# Mutating an antibody against a Bryopsida Roadblock/LAMTOR2 protein

The site on this Roadblock/LAMTOR2 domain-containing protein from Bryopsida posed a mixed chemical problem. A largely polar loop, an acidic helix and a greasy helical face lay close together. An antibody Fv had to cover exposed hydrocarbon while replacing the hydrogen bonds that nearby polar groups would otherwise make with water.

Target sequence: MGDVEKALRRILNQKDIIGLLLIDQDGNILRNTIPVEHAEKYTTEIPALIIMVRSAVREIECKEDLTMMRIRSRKHEMMIVVDEKFTLMVLQEYPGFWIEPPPLPPTPQRDSDDDYDNDDE

Starting Fv: VH: EVQLLESGGGLVQPGGSLRLSCAASGFEVINAQMSWVRQAPGKGLEWVSAITALAGTTYYADSVKGRFTISRDNSKNTLYLQMNSLRAEDTAVYYCAKISHQSAYWGQGTLVTVSS VL: DIQMTQSPSSLSASVGDRVTITCRASQSIFILLNWYQQKPGKAPKLLIYAADTLQSGVPSRFSGSGSGTDFTLTISSLQPEDFATYYCQQLFDPKAWTFGQGTKVEIK

Co-folded model of the target and the binder:
């Protein structure tokens, strides 16, 4: 218990960390540093998402298992570590700039109008 | 060890009120989603109500909305279901449950009978 | 709310038979589905979560399958202690985690 608390405090002290959420295998919230109204949305949505992503990983290759995932939105990155006994979500502020993708080469066979500045994988 | 113990069931007349209690141990009710599920005699399970972890947002089945209120007392680690304007179709065994996507814990149930 | 429809409502089978119970959701719930066993006078017991994952301590003769709207619980070789009612529950919509109507399994 003391070692877990020290590890969580080290994470929270890192640059741009907004907060964290720790949930056990029974769905109990063991730690929460995110404001309660926002944390509820994560505690409702993230456990279901983990099950869905784990299923996808196993369907792609049956001997694999989900161990962590990263979800980057425009201003935030969510790092989710999945363990047999717990789930740890760390929320990090992302500075709000995008790495400009390299220019696409001209495509003489594409007259389509559907492209946008999206990151491709 | 998770344990859930319901109490407060009994016989009540139509239009009456009753409050069910669920004493929880092995976890703190504020940190988990808690549910009430009922089962009429000889019938299937019916989800009745839930209260979310932390913020405590409440949800109700249409059949009880406006008449039942789920609540909790975090200092007593206890879940409640206040049932008002009871009808005969509310007669059931009421279970307190802690259900997540990977586990489920149930109490023993408490019988509520609504009859004249 | 998402409606969960089980079939059959009841069935009779002999010890050793393969038993199949189905559950259909009124909309996609991906794999967010639990199966429960309930014996008379007792609270339900979780058998399977996430459509196909056995809860600890559940005999391997139980299995679950499906995703989306159609799900199946299978008992590969029915035993006398499997005499019970089985329920599915969707956990996709957190505003109402609804149950199927139940399937009663009786021994001939």
């Amino acid at each position: 218990m003391g070692d877990v608390e020290k590890a969580l405090r080290r994470i929270l002290n890192q640059k741009d960390i907004i907060g964290l959420l720790l949930i056990d295998q029974d769905g109990n919230i063991l730690r929460n540093t995110i404001p309660v109204e926002h944390a509820e949305k994560y505690t409702t949505e993230i456990p279901a998402l983990i099950i869905m992503v784990r299923s996808a990983v196993r369907e792609i290759e049956c001997k694999e298992d989900l161990t962590m995932m990263r979800i980057r939105s425009r201003k935030h990155e969510m790092m989710i570590v999945v363990d047999e006994k717990f789930t740890l979500m760390v929320l990090q502020e992302y500075p709000g700039f995008w790495i400009e993708p390299p220019p696409l080469p001209p495509t003489p066979q594409r007259d389509s109008d559907d492209d946008y500045d999206n990151d491709d994988e | 060890e998770v344990q859930l113990l319901e109490s407060g069931g009994g016989l009540v007349q139509p239009g009456g009120s009753l409050r069910l209690s669920c004493a929880a141990s092995g976890f703190e009710v504020i940190n988990a989603q808690m549910s009430w599920v009922r089962q009429a005699p000889g019938k299937g399970l019916e989800w009745v109500s839930a209260i979310t972890a932390l913020a405590g947002t409440t949800y109700y089945a249409d059949s009880v909305k406006g008449r039942f209120t789920i609540s909790r007392d975090n200092s007593k680690n206890t879940l409640y279901l206040q049932m008002n304007s009871l009808r005969a179709e509310d007669t059931a065994v009421y279970y307190c449950a802690k259900i997540s996507h990977q586990s489920a814990y149930w109490g023993q149930g408490t019988l509520v009978t609504v009859s004249s | 709310d998402i409606q969960m429809t089980q079939s059959p409502s009841s069935l009779s089978a002999s010890v050793g038979d393969r038993v199949t119970i189905t559950c259909r959701a009124s909309q996609s719930i991906f794999i967010l589905l639990n199966w429960y066993q309930q014996k008379p006078g007792k609270a339900p017991k979780l058998l399977i979560y996430a459509a196909d994952t056995l809860q600890s301590g559940v005999p391997s003769r139980f299995s679950g399958s499906g995703s989306g709207t159609d799900f199946t619980l299978t008992i590969s070789s029915l035993q006398p202690e499997d005499f019970a009612t089985y329920y599915c529950q969707q956990l996709f919509d957190p505003k109402a985690w609804t149950f199927g109507q139940g399937t009663k399994v009786e021994i001939k």

HC and LC denote the antibody's heavy and light chains, each numbered sequentially. All structures were predicted, and every binding outcome was computed from their interfaces, not measured.

In the starting model, the HC met the target's loop at Asp26, Asn28 and Ile29 and a helix at Glu40, while the LC lay along the helical face from target Thr44 to Ser55. Each mutant was compared with the parent, the leading design at that point.

## HC Lys98 to Ser and HC Ser100 to Asn

This pair was expected to hurt binding badly. In CDR-H3, HC Lys98 had hydrogen-bonded to target Asn28 and the Asp26 backbone, which HC Ser100 also bonded. The mutant could not be placed reliably on the target. Serine probably lacked lysine's reach and charge, although the asparagine may have shared the blame.

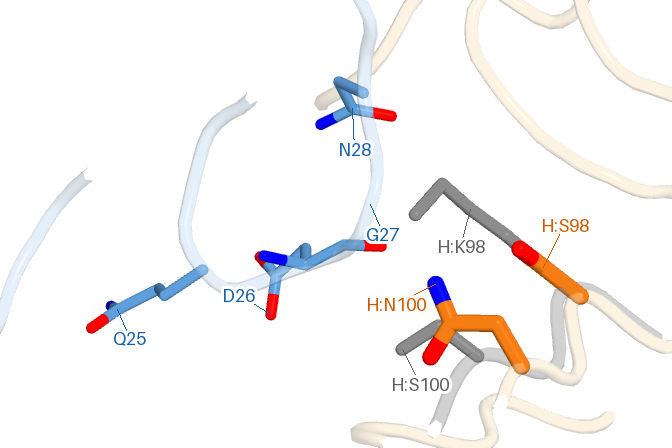
HC Lys98 to Ser and Ser100 to Asn are overlaid on the parent's pose near target Asp26 and Asn28, with old side chains gray, new ones orange and target residues blue. Dashes in these pictures mark polar contacts in a single prediction; some don't hold up in repeat predictions, and the text doesn't count them.

## HC Lys98 to Asn and LC Ile31 to Tyr

The mutant was expected to be a much weaker binder, and its position on the target was uncertain. Asparagine can donate hydrogen bonds, but perhaps not across the distance HC Lys98 had spanned. In CDR-L1, tyrosine might also have crowded target Ile51, where LC Ile31 had rested. The two effects could not be separated.

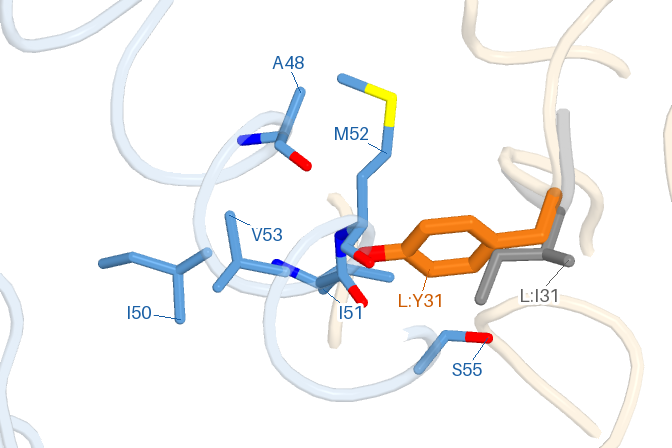
LC Ile31 to Tyr is superimposed on the parent's pose beside target Ile51, Met52 and Ser55.

## HC Ser100 to Lys

Lysine here was expected to hurt. The serine's hydrogen bond to the target Asp26 backbone gave way to one with the Thr43 backbone. Elsewhere, HC Thr57 gained a backbone hydrogen bond with target Glu40, and LC Leu32 reached target Met52. These gains apparently did not offset placing a long, charged side chain where a compact hydroxyl had fitted.

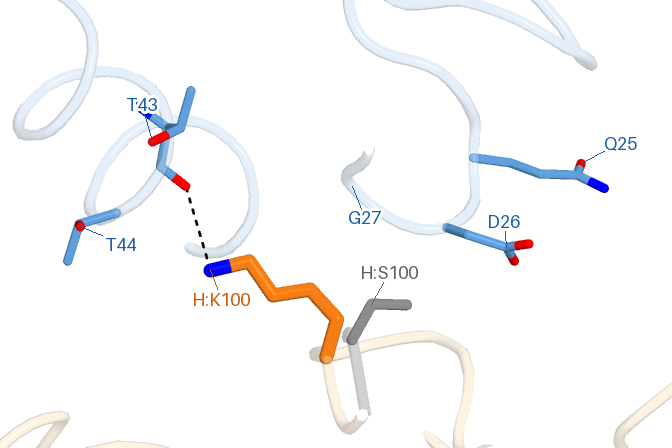
HC Ser100 to Lys is shown with target Asp26, Gly27 and Thr43.

## LC Phe30 to Asn

This mutation was expected to help, and the mutant became the parent. The CDR-L1 phenylalanine had touched target Met52 and Ser55. Asparagine kept only Met52, which neighboring LC Leu32 now contacted too. Removing the ring may have let the loop settle better against the helix.

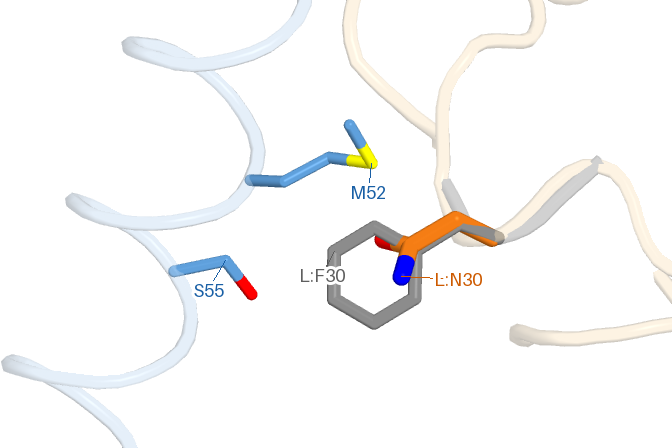
LC Phe30 to Asn appears beside target Met52 and Ser55.

## HC Ala53 to Leu and HC Thr57 to Ser

A far weaker binder was expected from these CDR-H2 mutations. HC Ala53 had only grazed target Ile29, and HC Thr57 had hydrogen-bonded to target Glu40. No dependable complex emerged. Leucine may have been too bulky, or serine, lacking threonine's methyl group, may have held its hydroxyl less firmly in place.

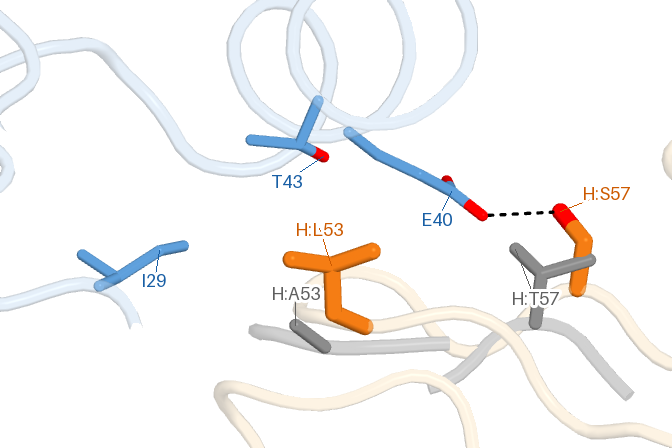
HC Ala53 to Leu and Thr57 to Ser are drawn with target Ile29, Glu40 and Thr43.

## HC Leu54 to Lys

On its own, this mutation was expected to hurt severely. The CDR-H2 leucine had nestled against target Ile29 and Asn32, whereas the mutant had no convincing bound arrangement. Lysine probably lost a branched hydrophobic fit and brought a charge that was costly to bury.

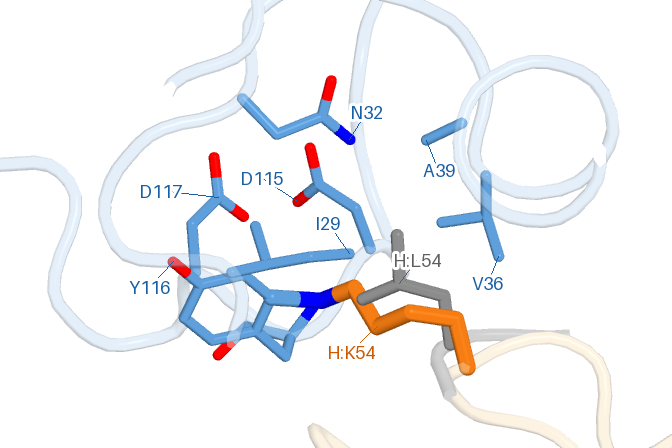
HC Leu54 to Lys is shown near target Ile29, Asn32, Val36 and Ala39.

## HC Ala55 to Glu and LC Leu32 to Glu

Together, the glutamates were expected to weaken binding greatly. HC Ala55 had sat against target Glu40, and LC Leu32 had covered target Ala48, Ile51 and Met52. The mutant's placement was unreliable, but either mutation offered a plausible cause: one put acid beside acid, and the other put charge against a greasy surface.

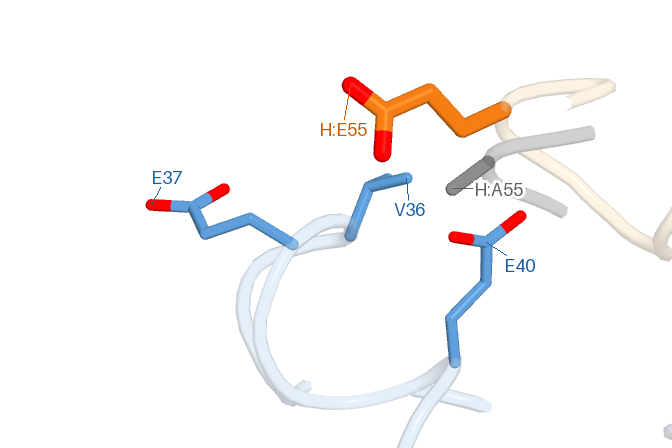
HC Ala55 to Glu is displayed with target Val36, Glu37 and Glu40.

## HC Leu54 to His and HC Lys98 to Arg

This mutant was expected to bind far more weakly, and its binding geometry remained unresolved. Histidine offered a polar ring where leucine had met target Ile29 and Asn32. Arginine kept the positive charge, but its broad, flat tip may not have reproduced lysine's bonds to target Asp26 and Asn28. Neither mutation was tested alone.

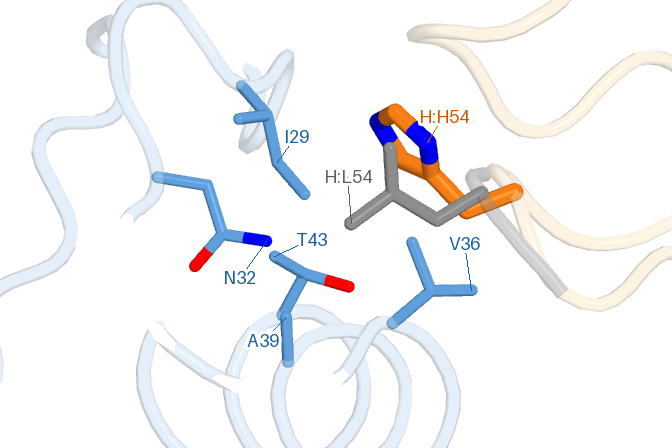
HC Leu54 to His is pictured near target Ile29, Asn32 and Val36.

## HC Tyr59 to Phe and LC Ile31 to Leu

These mutations were expected to make little difference, and the parent stayed. HC Tyr59 in CDR-H2 had just brushed target Glu40, while phenylalanine made no lasting contact. LC Leu31 kept target Ile51 and exchanged Ser55 for Met52.

Nearby gains and losses may have balanced. LC Ala50 gained target Ile51 and HC Thr52 bonded to target Glu40, but HC His101 lost target Ala48 and LC Leu32 lost target Met52. HC Ser103 shifted its hydrogen bond to the backbone of target Asp26.

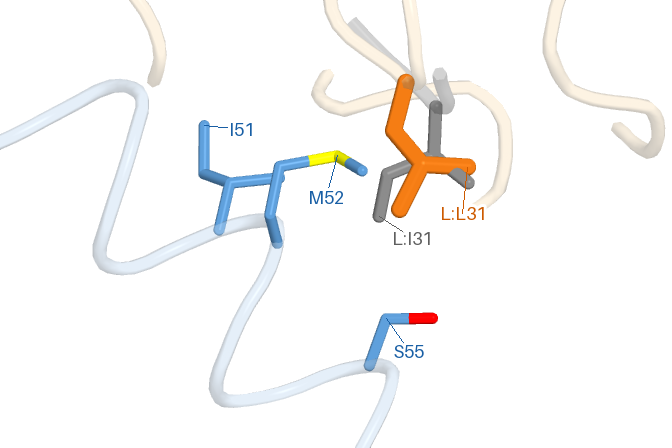
LC Ile31 to Leu is shown against target Ile51, Met52 and Ser55.

## HC Phe27 to Leu and LC Leu32 to Gly

The combination was expected to hurt greatly, and it gave no trustworthy model of the complex. HC Phe27 in CDR-H1 had scarcely met target Asn28. Glycine was the likelier, though unproven, cause, since it removed the side chain covering target Ala48, Ile51 and Met52 and could have loosened CDR-L1.

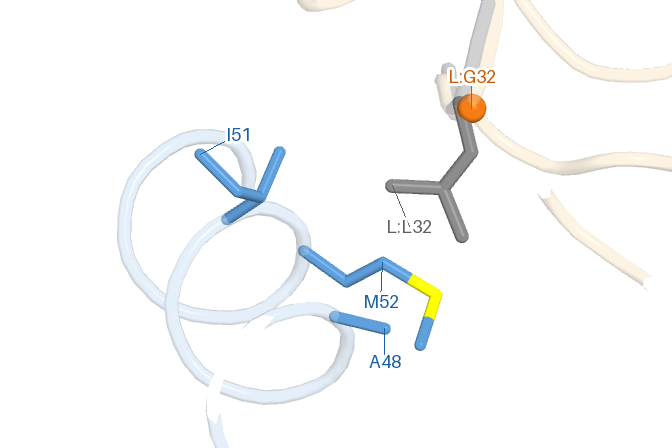
LC Leu32 to Gly is overlaid on the parent's pose near target Ala48, Ile51 and Met52.

## HC Tyr105 to Asp

Aspartate was expected to make a weaker binder. The CDR-H3 tyrosine had both lain against target Asp26 and hydrogen-bonded to it. Its replacement made no persistent contact, and HC Ser103 lost its own bond to that residue, although HC Thr52 gained one to target Glu40. A short acid probably could neither reach nor complement the target's carboxylate.

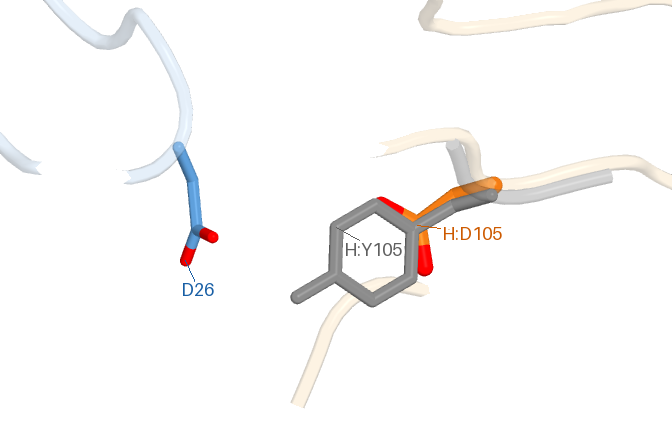
HC Tyr105 to Asp is drawn beside target Asp26.

## HC Phe27 to Trp and HC Asn31 to Gly

This CDR-H1 pair was expected to leave binding about the same, and was not kept. Tryptophan made fuller contact with target Asn28, and HC Thr52 bonded to target Glu40. Glycine lost the asparagine's packing against target Ile29 but preserved the hydrogen bond between their backbones, which needs no side chain.

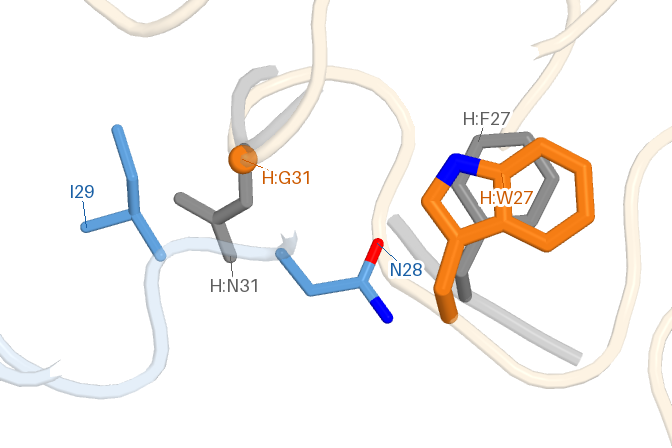
HC Phe27 to Trp and Asn31 to Gly appear with target Asn28 and Ile29.

## HC Phe27 to Arg

Arginine was expected neither to help nor to hurt appreciably, so the parent remained. The phenylalanine's faint contact with target Asn28 disappeared, suggesting that it had contributed little. CDR-H2 gained hydrogen bonds to target Glu40 and contact with Ala39 but lost Asn32, while HC Asn31 stopped packing against target Ile29. HC Ser100 also lost its bond to target Asp26, so that bond alone may not have explained the earlier cost of lysine at HC position 100.

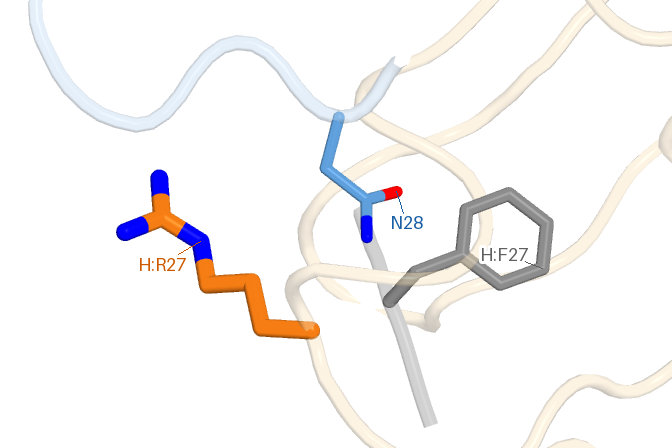
HC Phe27 to Arg is shown near target Asn28.

## HC Ala55 to Leu and LC Ile31 to Val

This mutant was expected to be a stronger binder and became the parent. HC Leu55 kept alanine's contact with target Glu40 and extended to Glu37, plausibly lying along the glutamates' hydrocarbon stems. The smaller LC Val31 retained target Ser55 but released Ile51, which LC Ala50 in CDR-L2 picked up. Either mutation, or both, could have supplied the gain.

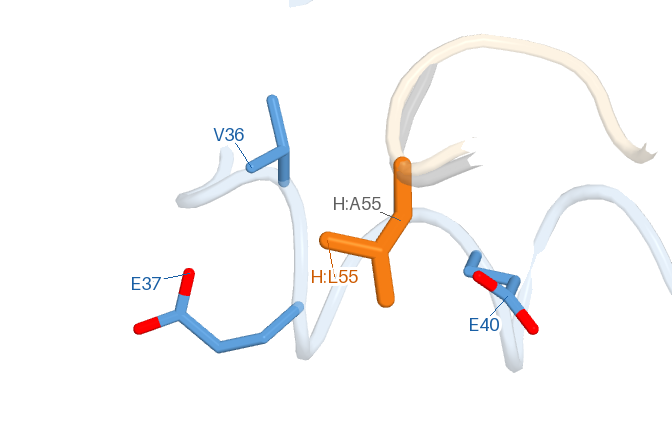
HC Ala55 to Leu is pictured with target Val36, Glu37 and Glu40.

## LC Asp93 to Asn and LC Lys95 to Arg

No real change in binding was expected, and these mutations were not retained. Neither CDR-L3 position engaged the target consistently before or after, which probably explained the indifference.

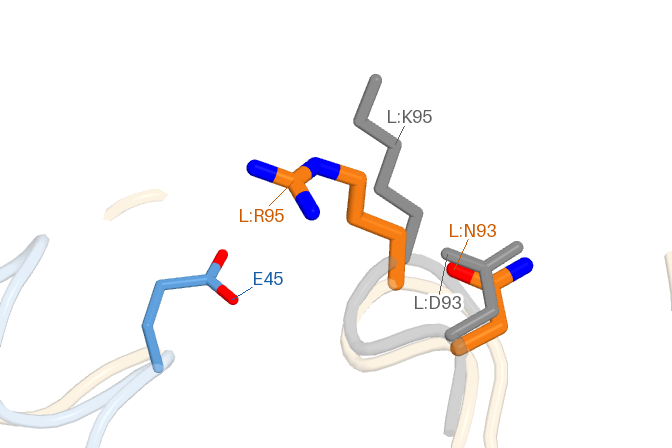
LC Asp93 to Asn and Lys95 to Arg are drawn with target Glu45.

## The resulting Fv

The best design carried LC Phe30 to Asn, HC Ala55 to Leu and LC Ile31 to Val. It was expected to be a much stronger binder than the starting Fv, and its interface was predicted with confidence.

Final Fv: VH: EVQLLESGGGLVQPGGSLRLSCAASGFEVINAQMSWVRQAPGKGLEWVSAITALLGTTYYADSVKGRFTISRDNSKNTLYLQMNSLRAEDTAVYYCAKISHQSAYWGQGTLVTVSS VL: DIQMTQSPSSLSASVGDRVTITCRASQSINVLLNWYQQKPGKAPKLLIYAADTLQSGVPSRFSGSGSGTDFTLTISSLQPEDFATYYCQQLFDPKAWTFGQGTKVEIK

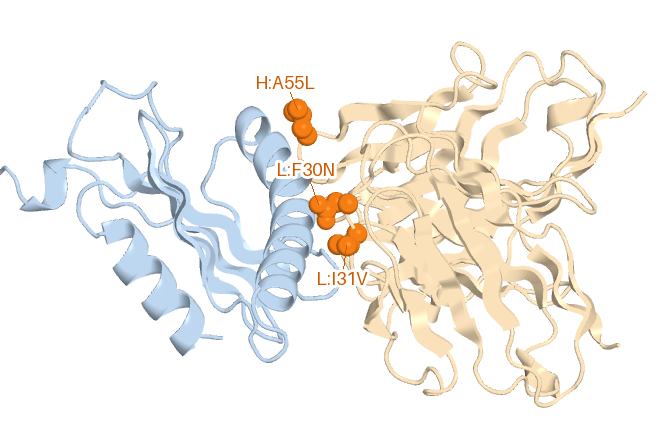
The whole final complex is shown with the target pale blue, the binder pale orange and the side chains that differ from the start as orange spheres.

## What the target wanted from a binder

At target Asp26 and Asn28, the predictions favored hydrogen-bond donors of suitable reach: HC Lys98, Ser100, Ser103 and Tyr105. Every mutant lacking HC Lys98 fared much worse, though each carried a second mutation. Target Ile29 was held by the HC Asn31 backbone and hydrophobic HC Leu54. The acidic helix suited uncharged partners, with HC Leu55 alongside target Glu37 and Glu40, and HC Thr57 hydrogen-bonding to Glu40.

On the greasy face around target Ala48, Ile51 and Met52, the models favored keeping LC Leu32, flanked by modest side chains such as LC Asn30 and Val31. HC His101, HC Gln102 and LC Ala50 completed that cover. HC position 27 and LC positions 93 and 95 appeared more tolerant.

The clearest things to avoid, according to the predictions, were lysine at HC position 54 or 100 and aspartate at HC position 105. Paired mutations also cautioned against glutamate at HC position 55, and against charging or removing the side chain at LC position 32.